Scientist: How does a nanobody grip a surface where greasy side chains lie among lysines, whose charged tips favor water but whose stems are hydrocarbon? That is the problem posed by this arsenate reductase from a Flavobacteriales bacterium.

The target sequence is: MHYEKSELTIIYNSKKSIDKKTLAIAQAISSNINRQDINEVRLSNTLFRLAVGKLNLKAKDIMDKSNPYYQENIKGRDPDIDSAYYMIMNNPALLKNPIALYKGKVVFCSTPSDVLKIC

The starting nanobody is: QVQLVESGGGLVQPGGSLRLSCAASGFTGSIFLVAWFRQAPGKEREGVSWLLVEDGYTTYVDSVKDRFTISRHNANNTVYLQMNMLKPEDTAIYYCAALVSDDDDDDDDYEPYWGQGTQVTVSS

Backbone model:
Amino acid sequence: MHYEKSELTIIYNSKKSIDKKTLAIAQAISSNINRQDINEVRLSNTLFRLAVGKLNLKAKDIMDKSNPYYQENIKGRDPDIDSAYYMIMNNPALLKNPIALYKGKVVFCSTPSDVLKIC
Amino acid sequence: QVQLVESGGGLVQPGGSLRLSCAASGFTGSIFLVAWFRQAPGKEREGVSWLLVEDGYTTYVDSVKDRFTISRHNANNTVYLQMNMLKPEDTAIYYCAALVSDDDDDDDDYEPYWGQGTQVTVSS
């Protein structure tokens, strides 16, 4: 018999109220939350590539298309995953958050309730 | 002040059914999420079922899917957990929880509120 804790990772922007609501719901799923606030931590390349891969997305589809940087530099193009990672690291608001990872599943949270799909 | 009061627990034989109720009162904000949790002796509290009030979306932990149903009755402000096909491993204290938001305030402090719990025992 082994004891196991499940860690729920949430990549979010603490300056957005919709992201805070999503975090609140995530805290009602698991007591073990790995908070990845894009304003405080550098998103790891490993976590980024896991999210893009599990979501089966083009690299640009994880980006906020309303962001001025996207409109000016990315619209009409198809950056590879390495270029997309560097663009996001230089402009974290470019990431379309929140993203939840739990028990091998990854969910893109277009609305706060989407985090419940991770159950 | 928010109060959540659970009822409907008891002793039931394997394969039986119970319906838990959670009466919510005293809130001044909007309840946006209701949930049921359970805690078996010597184990950590675990989530069982969630209901998002806004759109009625529901989900369940895998071990209770197709056996348990969460619902909310707007007229009496009550949340239910219908538990069918009960098994000995469902034995636990069941807690109702709610997340409340204050739509009239810029305060983003979303705190869960908990009931006192109701005992469910599944035994031959």

Colleague: Every complex here is a model, so every binding outcome is a prediction rather than a measurement. Numbering runs sequentially along each chain, with no antibody scheme. Each variant is compared with the parent, the best design so far.

Scientist: What does G56S do in the binder's CDR2?

Colleague: It is predicted to be harmless. Neither glycine nor serine makes lasting contact with the target. Binder Asp108 stops resting against target Lys20, at no apparent cost, and the parent stays.

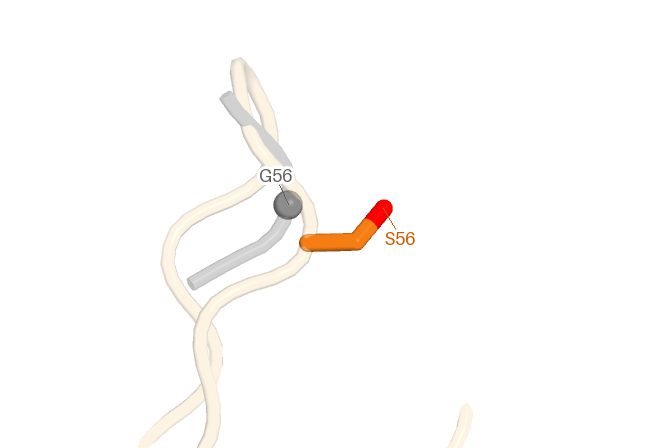
G56S, with no target residue near enough to draw; close-ups show old side chains gray, new ones orange and target residues blue. Here and below, any dashes link polar atoms that lie close in one sampled model; some don't hold up in repeat predictions, and the text doesn't count them.

Scientist: And Y57F, next door?

Colleague: Predicted affinity is about the same, so Tyr57 remains. Both rings lie against target Leu116, which suggests the hydroxyl adds little.

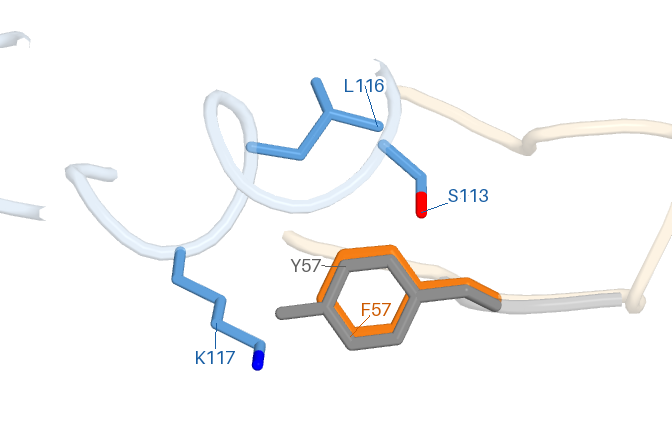
Y57F with target Ser113, Leu116 and Lys117.

Scientist: What about D108E in CDR3?

Colleague: Predicted binding hardly moves, and the parent stands. Binder Asp108 forms a salt bridge with target Lys20, whereas the longer glutamate only grazes it. Binder Phe32 also loses target Lys21. That exposed salt bridge may be worth little, since water competes for both charges.

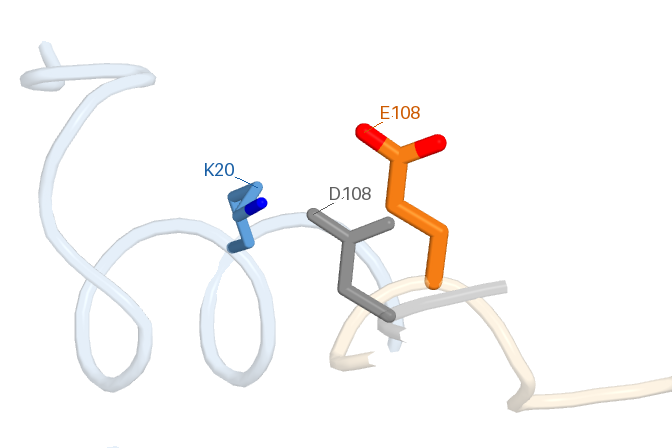
D108E with target Lys20.

Scientist: How does L52W fare in CDR2?

Colleague: It is predicted to diminish binding and is dropped. Binder Leu52 sits against target Ser113, but with tryptophan the complex cannot be placed reliably. Crowding is plausible, though no contacts confirm it.

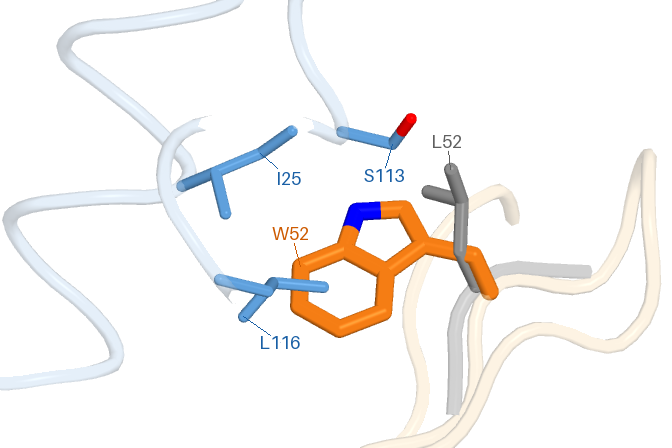
L52W laid onto the parent's pose, with target Ile25, Ser113 and Leu116.

Scientist: What happens with Y110M in CDR3?

Colleague: The predicted effect is neutral, leaving the parent in place. Binder Tyr110 covers target Lys21 and Ala24, while methionine keeps only Ala24. Binder Asp108 loses its packing with target Lys20, but binder Pro112 gains target Gln27 and Ala28, perhaps compensating.

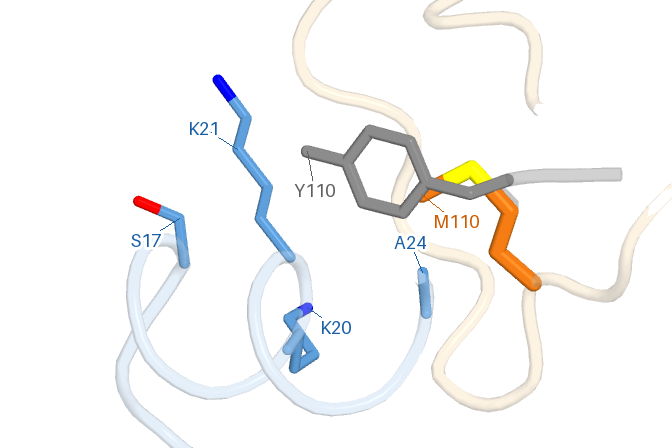
Y110M with target Ser17, Lys20, Lys21 and Ala24.

Scientist: And W50I in CDR2?

Colleague: Predicted affinity is lower, so Trp50 stays. It hydrogen-bonds to the backbone of target Ala28 and nestles against Ile29, Leu116 and Cys119. The variant has no trustworthy pose, but isoleucine lacks both the broad ring and its hydrogen-bond donor, and either could matter.

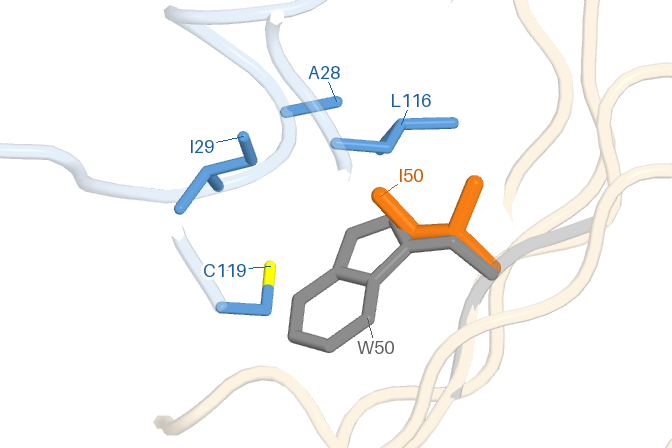
W50I laid onto the parent's pose, with target Ala28, Ile29, Leu116 and Cys119.

Scientist: What about L52R+Y57V+Y110Q, spanning CDR2 and CDR3?

Colleague: Together they are predicted to be harmful and are discarded. The parent's residues touch target Ser113, Leu116, and Lys21 with Ala24, respectively, while the variant's placement is uncertain. It adds a charge and removes aromatic surface, but no single change can be blamed.

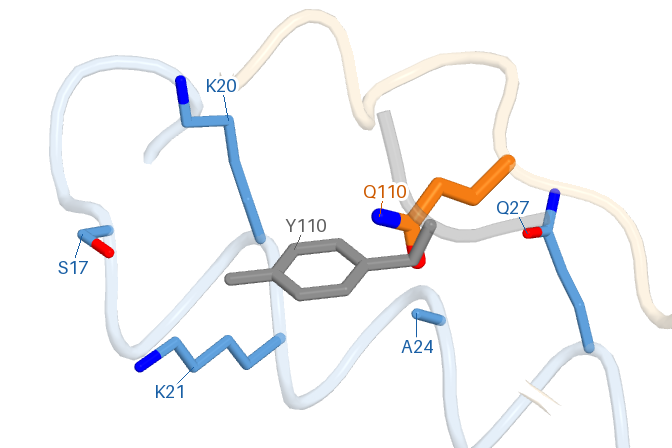
Y110Q with target Ser17, Lys20, Lys21, Ala24 and Gln27.

Scientist: And W50F+Y57W+L99P, in the same loops?

Colleague: This set is also predicted to diminish binding, so the parent holds. Again there is no dependable pose. Phenylalanine cannot donate Trp50's hydrogen bond, tryptophan enlarges the ring beside target Leu116, and proline constrains the backbone where binder Leu99 meets target Ala24. Any could contribute.

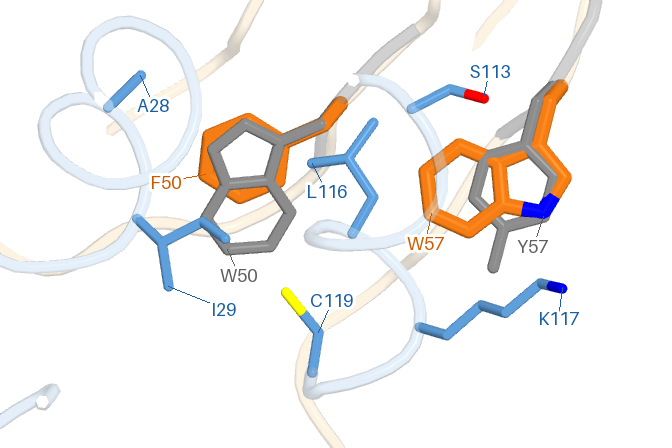
W50F+Y57W laid onto the parent's pose, with target Ala28, Ile29, Ser113, Leu116, Lys117 and Cys119.

Scientist: What does Y110F do in CDR3?

Colleague: It is predicted to boost binding and becomes the parent. The ring still covers target Lys21 and Ala24. In the binder's framework, Phe37 moves from target Ala28 to Tyr3, while Arg45 meets target Met1 and forms a backbone hydrogen bond with Glu4. A ring without a hydroxyl may suit this spot, though the local contacts don't explain the gain.

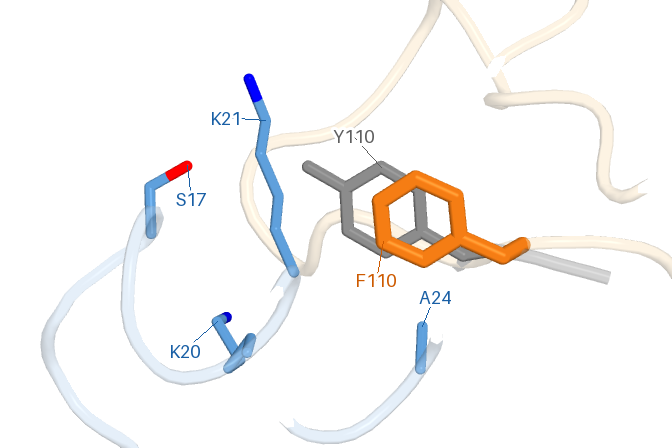
Y110F with target Ser17, Lys20, Lys21 and Ala24.

Scientist: How about L52W+T59V+F110M, across CDR2 and CDR3?

Colleague: Predicted affinity is much lower, and the set is rejected. The binder docks differently. Its position 52 shifts from target Ile25 and Ser113 to Lys21 and Ile25, position 59 leaves Leu116 and Cys119 for Ile25 and Ser113, and Met110 loses the ring's contacts. Tryptophan is a suspect, given its result alone, but the changes aren't separated here.

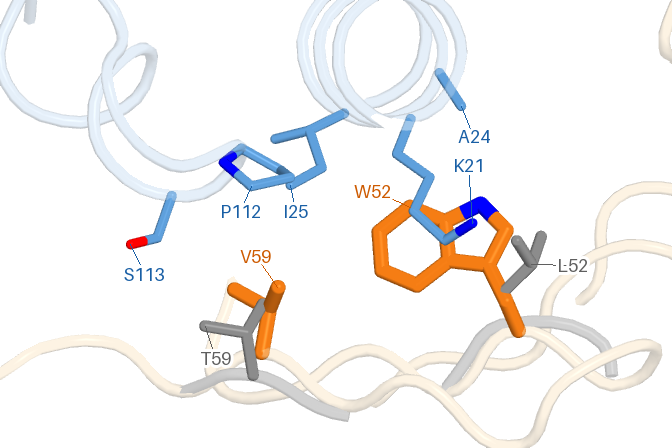
L52W+T59V with the parent laid onto the new pose, beside target Lys21, Ala24, Ile25, Pro112 and Ser113.

Scientist: What about D108Y in CDR3?

Colleague: It is predicted to be helpful and is carried forward. Aspartate touches target Lys20, whereas tyrosine lies against Lys21 and Ala24, taking over Lys21 from binder Phe110. Binder Glu44 gains target Tyr3 and Glu4, and binder Leu99 gains Ala28. A ring covering a lysine's hydrocarbon stem may offer more here than a charge does.

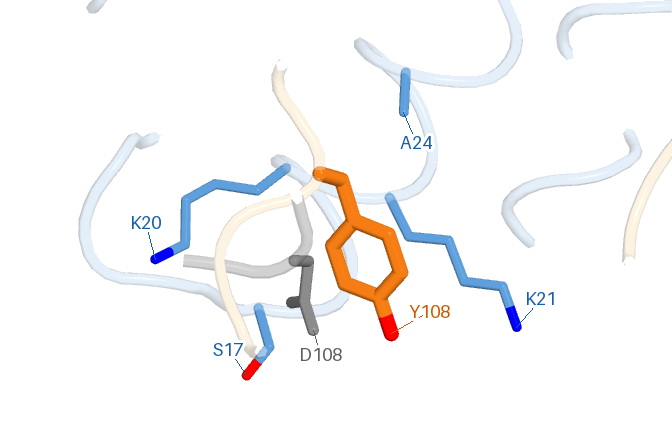
D108Y with the parent laid onto the new pose, beside target Ser17, Lys20, Lys21 and Ala24.

Scientist: And Y108E, from that parent?

Colleague: Predicted affinity falls, so Tyr108 stays. Glutamate gives up target Lys21 and Ala24 and merely brushes Lys20. Binder Phe110 recovers Lys21, but binder Glu44 loses target Tyr3 and Glu4. This fits the earlier hint that an acid achieves little here.

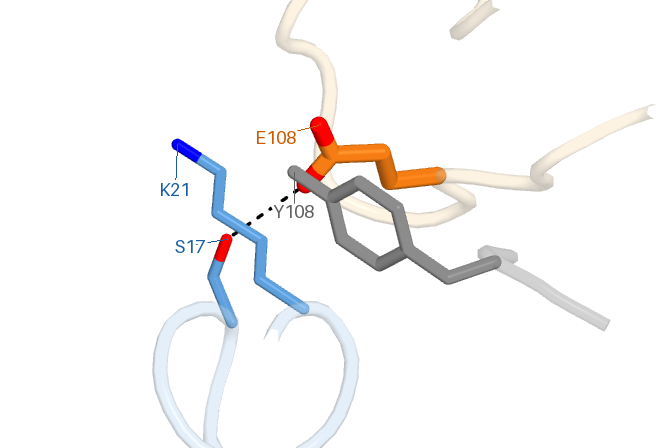
Y108E with the parent laid onto the new pose, beside target Ser17 and Lys21.

Scientist: What does E54D do in CDR2?

Colleague: It is predicted to be harmless, with no gain to carry forward. Both acids form a salt bridge with target Lys21, whose flexible side chain presumably accommodates the shorter reach.

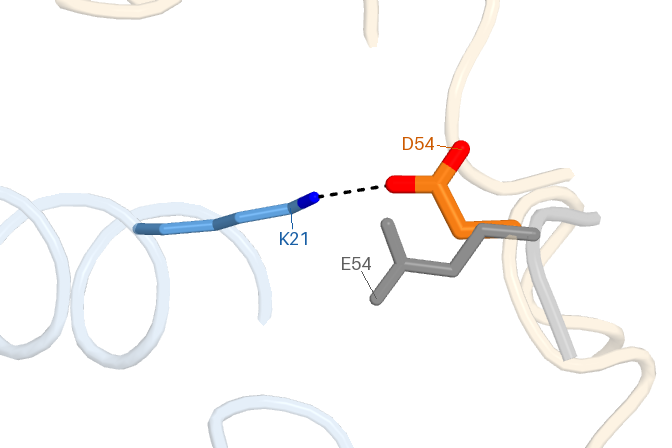
E54D with target Lys21.

Scientist: And L52Y, in the same loop?

Colleague: It is predicted to diminish binding sharply and is dropped. Tyrosine extends leucine's contact with target Ser113 to target Ile25 and Pro112. Binder Trp50 and Leu99 gain target Ile29 and Ala24, but binder Leu33 loses Leu116, and binder Glu44 loses Tyr3 and its hydrogen bond to Glu4. A bulky ring may add local contact while unseating other parts of the interface.

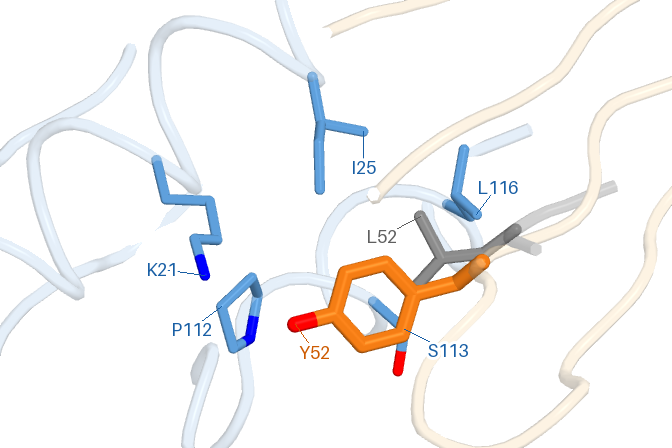
L52Y with target Lys21, Ile25, Pro112, Ser113 and Leu116.

Scientist: How does Y108S fare in CDR3?

Colleague: Predicted affinity is far lower, so the parent is kept. Serine holds no lasting contact where tyrosine covers target Lys21 and Ala24. As with glutamate, binder Phe110 regains Lys21 and binder Glu44 loses target Tyr3 and Glu4. A hydroxyl alone apparently cannot replace the ring.

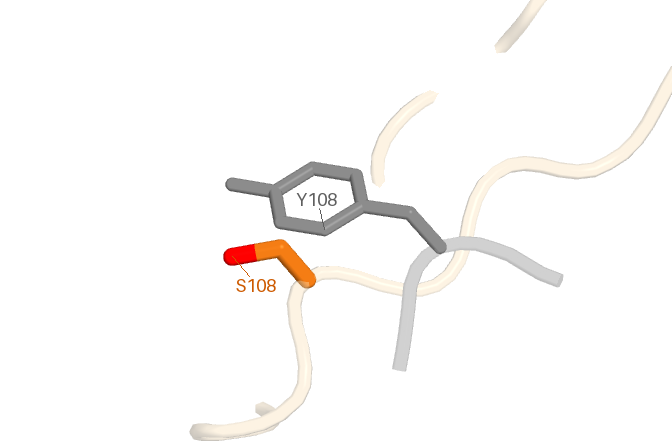
Y108S with the parent laid onto the new pose and no target residue near enough to draw.

Scientist: What about Y57L in CDR2 with two CDR3 changes, as Y57L+D106E+P112L?

Colleague: The combination is predicted to be harmful and is set aside. Binder Leu57 only skims target Ser113 and Leu116, and position 106 loses its faint contact with Ser17 and Lys20. Binder Leu112 settles against target Ala28, which proline only brushes. Binder Phe37 swaps target Tyr3 for Ala28, and binder Glu44 loses its hydrogen bond to Glu4. The individual costs are unknown.

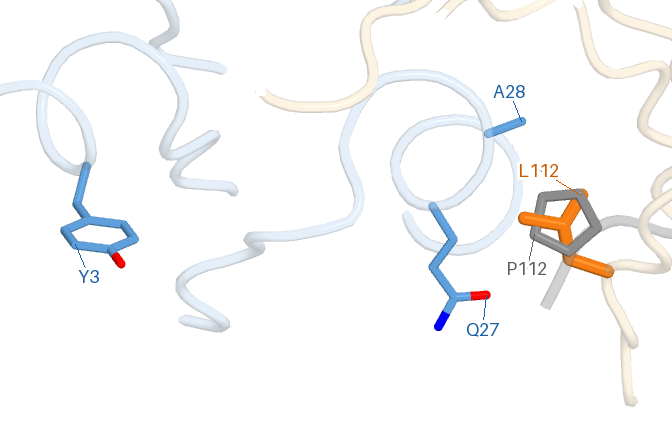
P112L with target Tyr3, Gln27 and Ala28.

Scientist: And F32I+L52A+V53I, in CDR1 and CDR2?

Colleague: This set is predicted to boost binding and becomes the parent. Binder Phe32 rests on target Lys21 and Ile25, whereas isoleucine touches them and Ala24 only lightly. Ala52 just reaches target Ser113 and Leu116, and position 53 stays out of steady contact. Binder Tyr57 gains target Lys117. Smaller side chains may let the surfaces settle together, but no change can claim the credit alone.

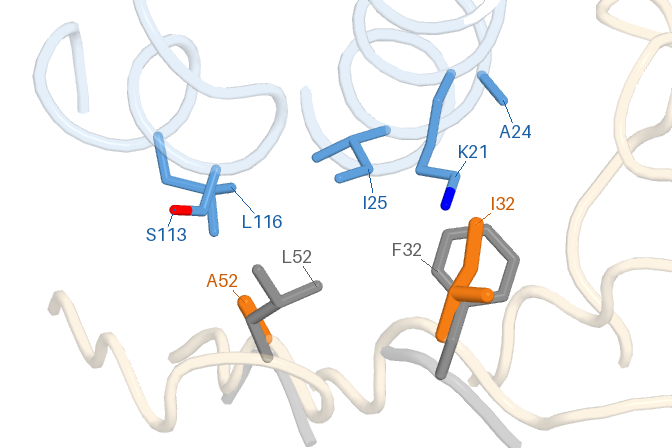
F32I+L52A with target Lys21, Ala24, Ile25, Ser113 and Leu116.

Scientist: Which design is best overall?

Colleague: That last one, carrying F32I+L52A+V53I+D108Y+Y110F. Its predicted affinity is far higher than the starting nanobody's, and its interface is modeled with confidence.

Its sequence is: QVQLVESGGGLVQPGGSLRLSCAASGFTGSIILVAWFRQAPGKEREGVSWLAIEDGYTTYVDSVKDRFTISRHNANNTVYLQMNMLKPEDTAIYYCAALVSDDDDDDYDFEPYWGQGTQVTVSS

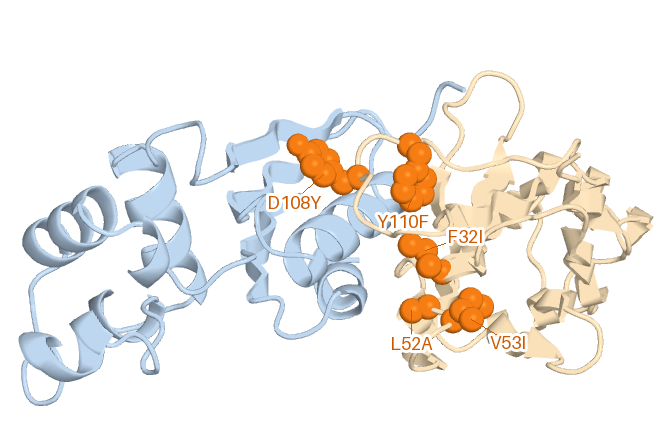
The final complex, with the target pale blue, the binder pale orange and side chains that differ from the start as orange spheres.

Scientist: So what does this target want from a binder?

Colleague: The predictions favor a hydrophobic center on its helices. Binder Trp50 hydrogen-bonds to the backbone of target Ala28 and, with Thr59, covers Leu116 and Cys119. Binder Leu33 and Leu99 meet target Ile25, and position 57 presents a ring to Leu116, with tyrosine or phenylalanine serving equally.

Near the lysines, they favor either acid at binder position 54, pairing with target Lys21, and tyrosine at 108, which finally rests against target Lys20. Phenylalanine is preferred at 110, although it has no steady contact in the final model. At the edges, binder Asp55 hydrogen-bonds to target Ser113, and binder Asp109 pairs with target Arg35. Framework residues Phe37, Glu44, Arg45 and Trp114 hold the target's N-terminal stretch, through packing around Tyr3 and hydrogen bonds to the backbone.

The predictions argue against replacing binder Trp50, trading Tyr108 for an acid or serine, and putting a bulky ring at position 52, where the best design has alanine.